# Designing a nanobody against a DUF1018 domain-containing protein

Target, a DUF1018 domain-containing protein from unclassified Flavobacteriaceae (possibly a single domain): MKVTKQQIKVIFAVLPAAYRSDKELCADLIQQFTKDWDKTSTTDLSFKQANELIERFGGKAQTYDHWGKFDFKQTSHRLVLSLVNQMQWQTYSQKYRGMIADMQRFSEWLKSDKSPVKKPLQKMNSKEVSKIIVALENMVASK

Starting nanobody, numbered sequentially along the chain: QVQLVESGGGLVQPGRSLRLSCAASGYDLSIFVLAWYRQAPGKQRELVASIFPNGSTEYADSVKGRFTISRDNGKNTVYLQMNSLKPEDTAVYYCNVGGRRYWGQGTQVTVSS

The predicted pose of the binder on its target:
């Protein structure tokens, strides 16, 4: 799971000014957590790595309310998953050793101003899920 | 301007101990991630130990249980206590405050009979 916008905000709140004012120092710090010389931005952190950084600087680990959880017993939810994949919203999974649907990106989209229904997918009624499907179909058609 | 001064290196017999120090002037070290690195001849520089602002520590597997990193905020100094020294610990040891920018001069540690 990738870093959240809230975690990035907390990171910059807990970092001493010296790290915020010096891009090279900040980049060197980030890569110690990503374990990758080429991954030097806060956006390169995993969710777990971001919480580790926050805690090592005396901050409080963040939780994530995942809105994109599917009920695979519902045909409409399976269609939403298919549309997420058609959007090419994909991420690498070490567990499956391949590209899978980026469920966190879908969760963030649901929380954004672009979503016609701002609630967890599993709490939506059939009419609300249909609005999500139409919105995603329109996005797939345009790109 | 930050200046880092390492000390405490030397020649010791296997099984003995050394304590390295790294003192800073001009900056409060307590807000930085502090680390010790070492570089043996013909090898790449490797991380030995880190201490974070919350006081937590991290060690290379090769030194875990033998080396202890610590910090004295009153003296603005970071330490590396090296116990049960082995010939494989022979290297130049460097103090670091964050990545590539704030390196100490290095101190030689030689473990030999």
């Amino acid at each position: 799971m990738k870093v959240t916008k809230q975690q990035i905000k907390v990171i910059f709140a807990v970092l001493p000014a010296a790290y915020r004012s010096d891009k090279e120092l900040c980049a060197d710090l980030i890569q110690q957590f990503t374990k990758d010389w080429d991954k030097t931005s806060t956006t390169d952190l995993s969710f777990k790595q971001a919480n580790e950084l926050i805690e090592r600087f005396g901050g409080k680990a963040q939780t994530y309310d995942h809105w994109g959880k599917f009920d695979f017993k519902q045909t409409s939810h399976r269609l939403v998953l298919s549309l997420v994949n058609q959007m090419q919203w994909q991420t690498y999974s070490q567990k499956y050793r391949g590209m899978i649907a980026d469920m966190q990106r879908f969760s963030e989209w649901l929380k954004s101003d672009k979503s016609p229904v701002k609630k967890p997918l599993q709490k939506m009624n059939s009419k609300e899920v249909s609005k999500i499907i139409v919105a995603l179909e329109n996005m797939v058609a345009s790109k | 301007q930050v200046q880092l001064v390492e000390s405490g290196g030397g020649l010791v017999q296997p099984g003995r101990s050394l304590r390295l120090s790294c003192a800073a002037s001009g900056y409060d070290l307590s807000i930085f991630v502090l680390a010790w690195y070492r570089q043996a001849p013909g090898k790449q520089r490797e991380l030995v130990a880190s201490i974070f602002p919350n006081g937590s520590t991290e060690y290379a597997d090769s030194v875990k249980g033998r080396f202890t990193i610590s910090r004295d905020n009153g003296k603005n100094t970071v330490y590396l206590q090296m116990n049960s020294l082995k010939p494989e610990d022979t290297a130049v040891y460097y103090c670091n405050v964050g990545g590539r920018r704030y390196w100490g001069q290095g101190t030689q540690v030689t473990v030999s009979s």

All structures and binding effects here, however plausible, are computed rather than measured.

## 1. Pro53Gln

Q: What does Pro53Gln in the binder's CDR2 do?

A: It is predicted to be harmful. Pro53 rests against the target's Phe57, whereas the mutant has no reliable modelled placement. Proline's rigid, nonpolar ring probably suits this aromatic neighbor better than flexible, polar glutamine. The starting design remains the current lead.

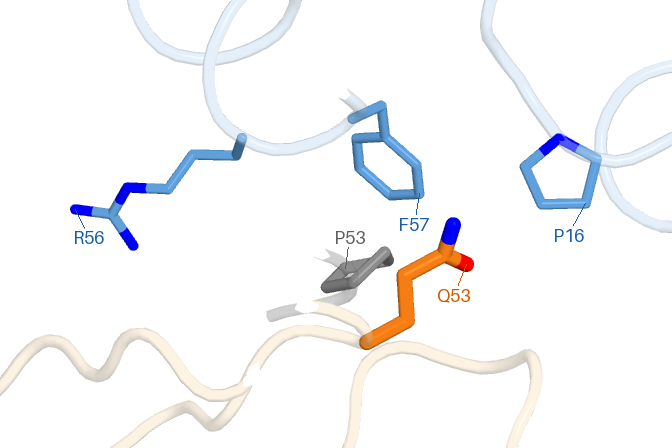
Pro53Gln near target Pro16, Arg56 and Phe57, with the old side chain gray, the new one orange and target residues blue. Only one of the repeated predictions is pictured each time, with dashes for its possible hydrogen bonds; the text counts only contacts that most of the models share.

## 2. Ile31Leu + Val33Leu

Q: How does Ile31Leu + Val33Leu in CDR1 fare?

A: Predicted binding is improved, making this the current lead. Leu31 keeps isoleucine's contact with target Pro16. Leu33 retains the backbone hydrogen bond to target Tyr19 and the contact with Leu29, but exchanges Phe57 for Gln32. The binder's Tyr37 also gains a hydrogen bond to that glutamine. Leucine's shape may fit this surface better, though neither mutation can be credited alone.

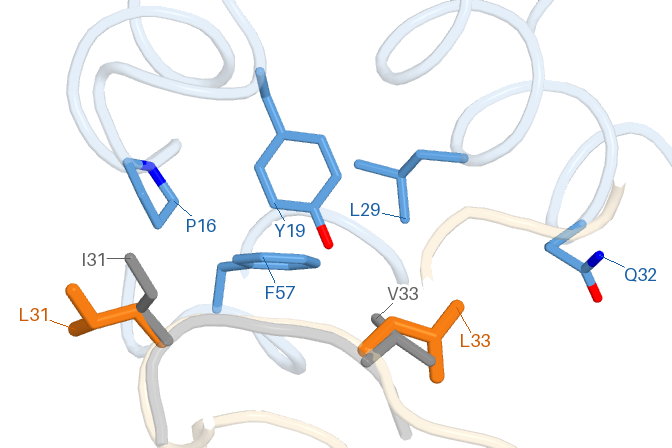
Ile31Leu + Val33Leu with target Pro16, Tyr19, Leu29, Gln32 and Phe57.

## 3. Gly98Tyr

Q: What follows from Gly98Tyr in CDR3?

A: The mutant underperforms in silico and is dropped. Gly98 only grazes target Leu25, Asp28 and Leu29. Tyrosine lies against target Gln32 and hydrogen-bonds to it, and binder Phe32 gains contact with target Pro16. However, binder Leu33 and Tyr37 lose Gln32, and binder Glu58 loses its packing against target Arg56. The bulky ring may shift the surrounding interface.

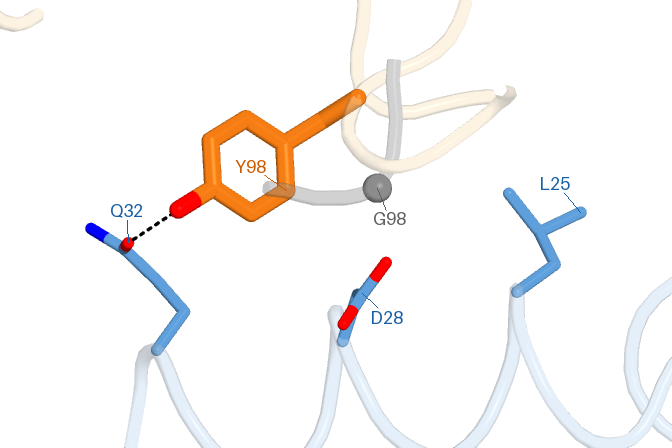
Gly98Tyr with target Leu25, Asp28 and Gln32.

## 4. Phe32Leu

Q: How does Phe32Leu in CDR1 affect the design?

A: It is predicted to strengthen binding and joins the current lead. Phenylalanine touches target Ala18 and Tyr19, while leucine keeps only Tyr19. Binder Arg100 gains contact with target Trp37, so the smaller side chain may let the nanobody settle differently. Binder Leu33 and Tyr37 lose target Gln32 here too, which suggests that this loss alone does not explain the previous mutant.

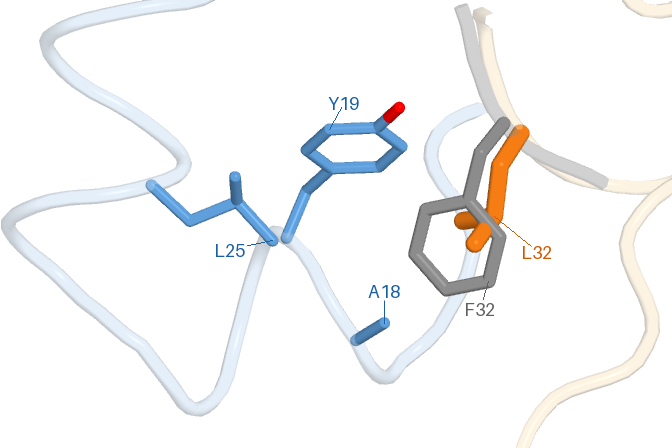
Phe32Leu with target Ala18, Tyr19 and Leu25.

## 5. Leu33Gly + Arg100His

Q: What happens with Leu33Gly + Arg100His, in CDR1 and CDR3?

A: Predicted binding is sharply reduced, so neither mutation is kept. In the current lead, Leu33 touches target Leu29, while Arg100 lies against target Trp37 and makes a salt bridge and backbone hydrogen bond with target Asp28. The mutant yields no dependable arrangement. Glycine removes a hydrophobic side chain, and histidine is shorter than arginine and mostly uncharged; either could be responsible.

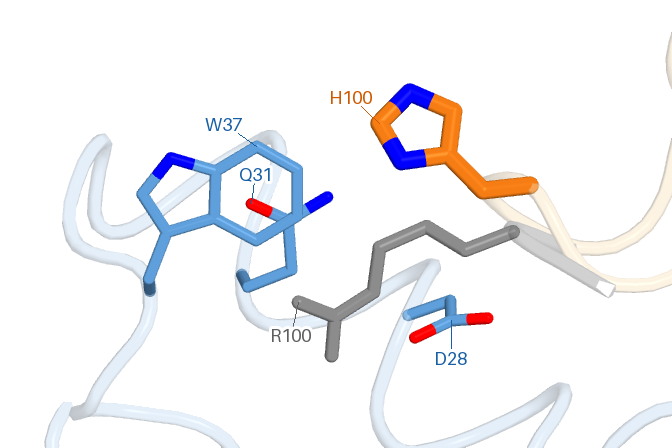
Arg100His, laid onto the earlier design's pose, with target Asp28, Gln31 and Trp37.

## 6. Phe52Glu + Arg100Thr

Q: Where does Phe52Glu + Arg100Thr, in CDR2 and CDR3, leave the design?

A: It comes out far behind in the prediction and is discarded. Phe52 normally sits against target Phe33 and Arg56, but this mutant cannot be placed with confidence. Glutamate puts charge beside an aromatic ring, while threonine lacks arginine's reach and charge for target Asp28 and Trp37. Both plausibly contribute.

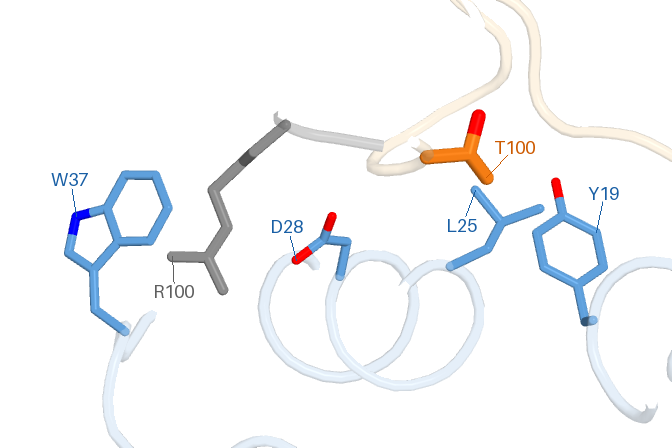
Arg100Thr, laid onto the earlier design's pose, with target Tyr19, Leu25, Asp28 and Trp37.

## 7. Phe52Glu + Arg101Asn

Q: What about Phe52Glu + Arg101Asn, in the same two loops?

A: The pair is predicted to be very harmful, and the current lead stands. Again, no trustworthy complex emerges. Besides losing the ring at 52, the binder gives up Arg101's salt bridge to target Glu24, which neutral asparagine cannot form. Phe52Glu is a suspect in both mutants that carry it, but is never tested alone.

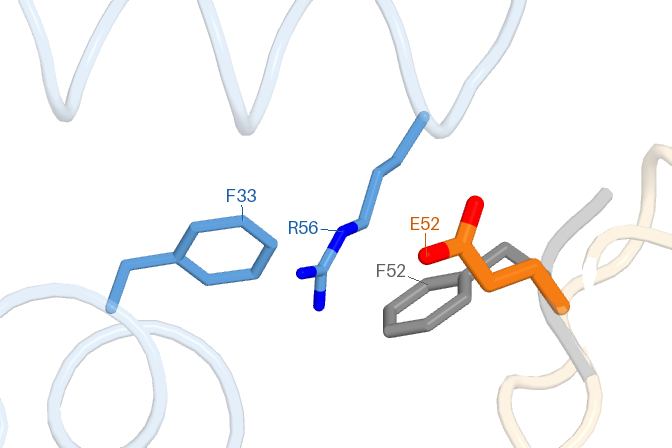
Phe52Glu with target Phe33 and Arg56.

## 8. Leu32Ile + Arg100Asp

Q: How does Leu32Ile + Arg100Asp, in CDR1 and CDR3, compare?

A: It underperforms badly in silico and is set aside. Its position on the target is uncertain. Aspartate would bring a negative charge toward target Asp28, probably replacing attraction with repulsion. Isoleucine's branching could also disturb Leu32's fit against target Tyr19.

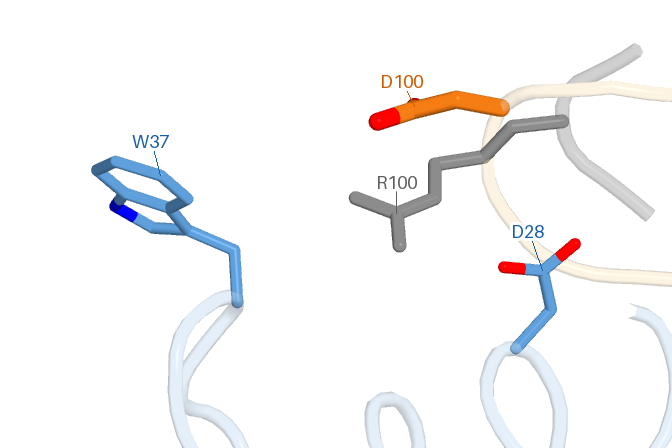
Arg100Asp with target Asp28 and Trp37.

## 9. Phe52Leu + Arg101Gly

Q: What is the effect of Phe52Leu + Arg101Gly, in CDR2 and CDR3?

A: Predicted binding is greatly reduced, and the current lead is retained. The model finds no convincing placement. Leucine is hydrophobic but lacks a flat ring to offer target Phe33 and Arg56, while glycine removes the charge facing target Glu24. The two effects cannot be separated.

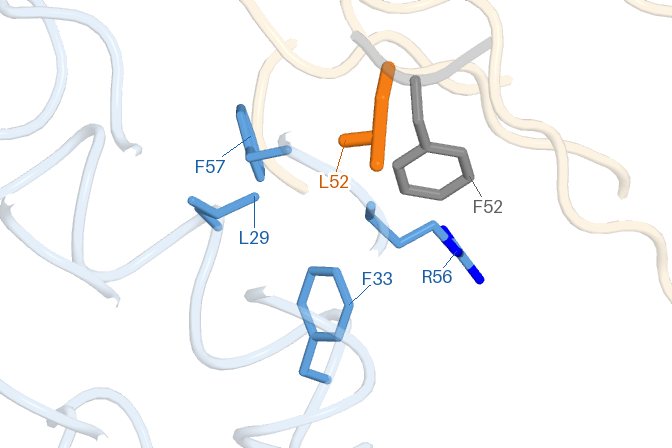
Phe52Leu with target Leu29, Phe33, Arg56 and Phe57.

## 10. Ser56Val

Q: What does Ser56Val in CDR2 change?

A: It is predicted to weaken binding, so serine stays. Serine hydrogen-bonds to target Arg56, whereas valine merely touches it. Binder Glu58 also loses its packing against that arginine. Although Glu58 no longer sits near the like-charged target Glu52, that relief apparently does not make up for losing the hydroxyl.

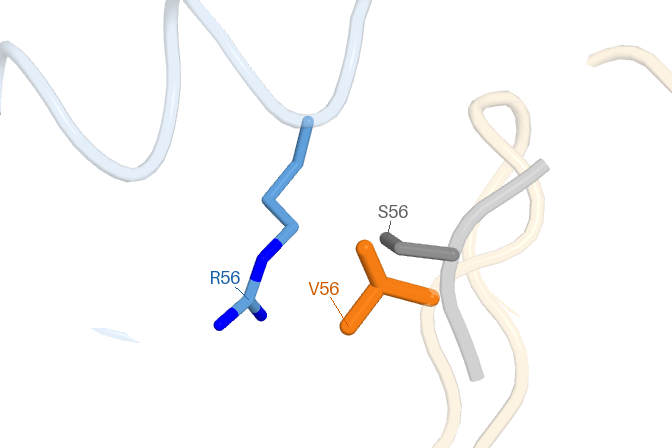
Ser56Val with target Arg56.

## 11. Leu33Ile + Phe52Tyr

Q: How does Leu33Ile + Phe52Tyr, in CDR1 and CDR2, perform?

A: This mutant comes out behind in the prediction and is not adopted. Ile33 keeps leucine's contacts with target Tyr19 and Leu29 and adds Phe33 and Phe57. Tyr52 still meets target Arg56 but loses Phe33. The added hydroxyl may suit this nonpolar spot poorly, or isoleucine may crowd it.

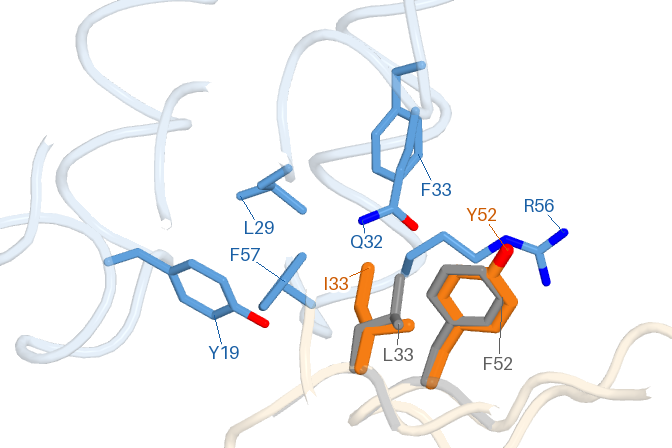
Leu33Ile + Phe52Tyr with target Tyr19, Leu29, Phe33, Arg56 and Phe57.

## 12. Leu33Ile + Val97Arg

Q: What results from Leu33Ile + Val97Arg, in CDR1 and CDR3?

A: The combination is predicted to weaken binding severely and is dropped. Ile33 makes the same contacts as in the previous mutant. Val97 only brushes target Tyr19 and Leu25, whereas arginine lies against Leu25 and forms a salt bridge with target Asp28. Binder Arg100 loses its salt bridge, backbone hydrogen bond and packing with that aspartate. The new arginine seems to displace an existing partner, though isoleucine may share the blame.

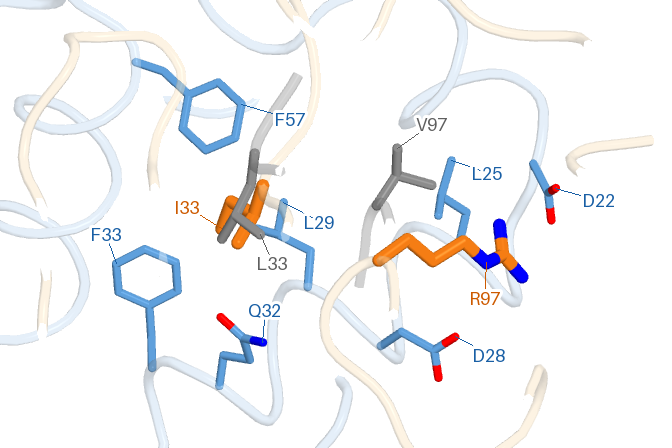
Leu33Ile + Val97Arg with target Leu25, Asp28, Leu29, Phe33 and Phe57.

## 13. Gly99Leu

Q: What does Gly99Leu in CDR3 do?

A: It is predicted to be helpful and becomes part of the current lead. Glycine has only marginal contact with target Leu25 and Asp28. Leucine reaches target Trp37 and makes a backbone hydrogen bond with Asp28. Binder Arg100 adds a hydrogen bond to Trp37's backbone, and binder Arg101 now touches Leu25. A side chain here probably fills open space and steadies the loop.

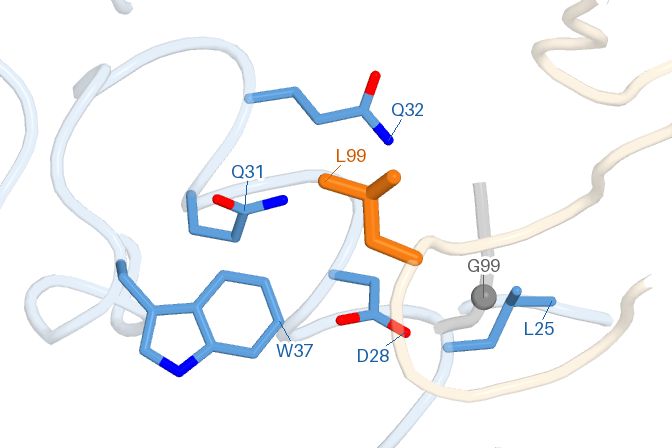
Gly99Leu with target Leu25, Asp28, Gln31, Gln32 and Trp37.

## 14. Tyr102Leu

Q: How does Tyr102Leu in CDR3 turn out?

A: Predicted binding is essentially unchanged, and tyrosine is kept. Tyr102 just skims target Asp22, and leucine makes no lasting contact. Binder Tyr27 loses target Ala18 and binder Arg101 loses its packing against target Glu24, apparently at little cost. Position 102 seems peripheral.

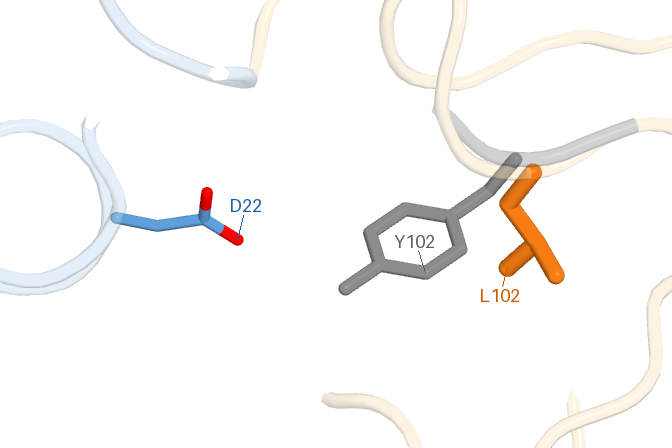
Tyr102Leu with target Asp22.

## 15. Asp28Ala + Leu99Gln

Q: What comes of Asp28Ala + Leu99Gln, in the binder's CDR1 and CDR3?

A: The mutant outperforms the current lead in silico and replaces it. Gln99 preserves the backbone hydrogen bond to target Asp28 and the contact with Trp37, while adding a hydrogen bond to target Gln31 and packing against Gln32. Its amide plausibly suits this polar helix face, even though binder Arg100 loses its salt bridge to Asp28. Binder position 28 makes no persistent contact before or after, but removing its negative charge could help near an acidic surface, so the credit cannot be assigned.

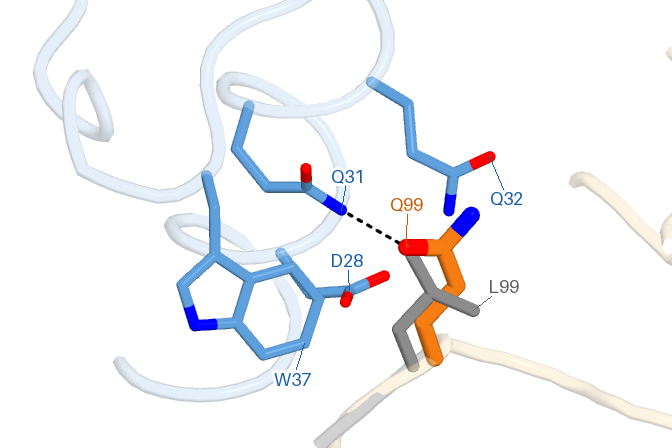
Leu99Gln with target Asp28, Gln31, Gln32 and Trp37.

## The resulting design

The best design carries Asp28Ala + Ile31Leu + Phe32Leu + Val33Leu + Gly99Gln. It comes out far ahead of the start in the prediction, with a confidently modelled interface.

Final sequence: QVQLVESGGGLVQPGRSLRLSCAASGYALSLLLLAWYRQAPGKQRELVASIFPNGSTEYADSVKGRFTISRDNGKNTVYLQMNSLKPEDTAVYYCNVGQRRYWGQGTQVTVSS

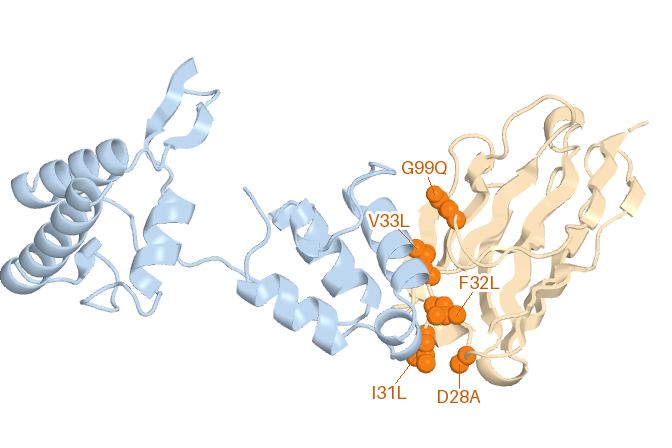
The whole final complex, with the target pale blue, the binder pale orange and side chains that differ from the start as orange spheres.

## What this target wants

In CDR1, the predictions favor leucines at binder positions 31 to 33, facing target Pro16, Tyr19 and Leu29. In CDR2, they favor Phe52 and Pro53 against the target's Phe33 and Phe57, with polar Asn54, Ser56 and Glu58 around target Arg56.

In CDR3, they favor a side chain at 99 that reaches target Trp37, with glutamine in the best design. Arg100 lies along target Asp28 and Trp37, and Arg101 pairs with target Asp22 and Glu24. Evidence for keeping Phe52 and both arginines comes only from double mutants.

The predictions argue against glutamine at binder position 53, valine at 56, a bulky ring at 98 and, less certainly, isoleucine at 33 or a competing arginine at 97. They favor new contacts that preserve Arg100's backbone hydrogen bond and packing over ones that displace them.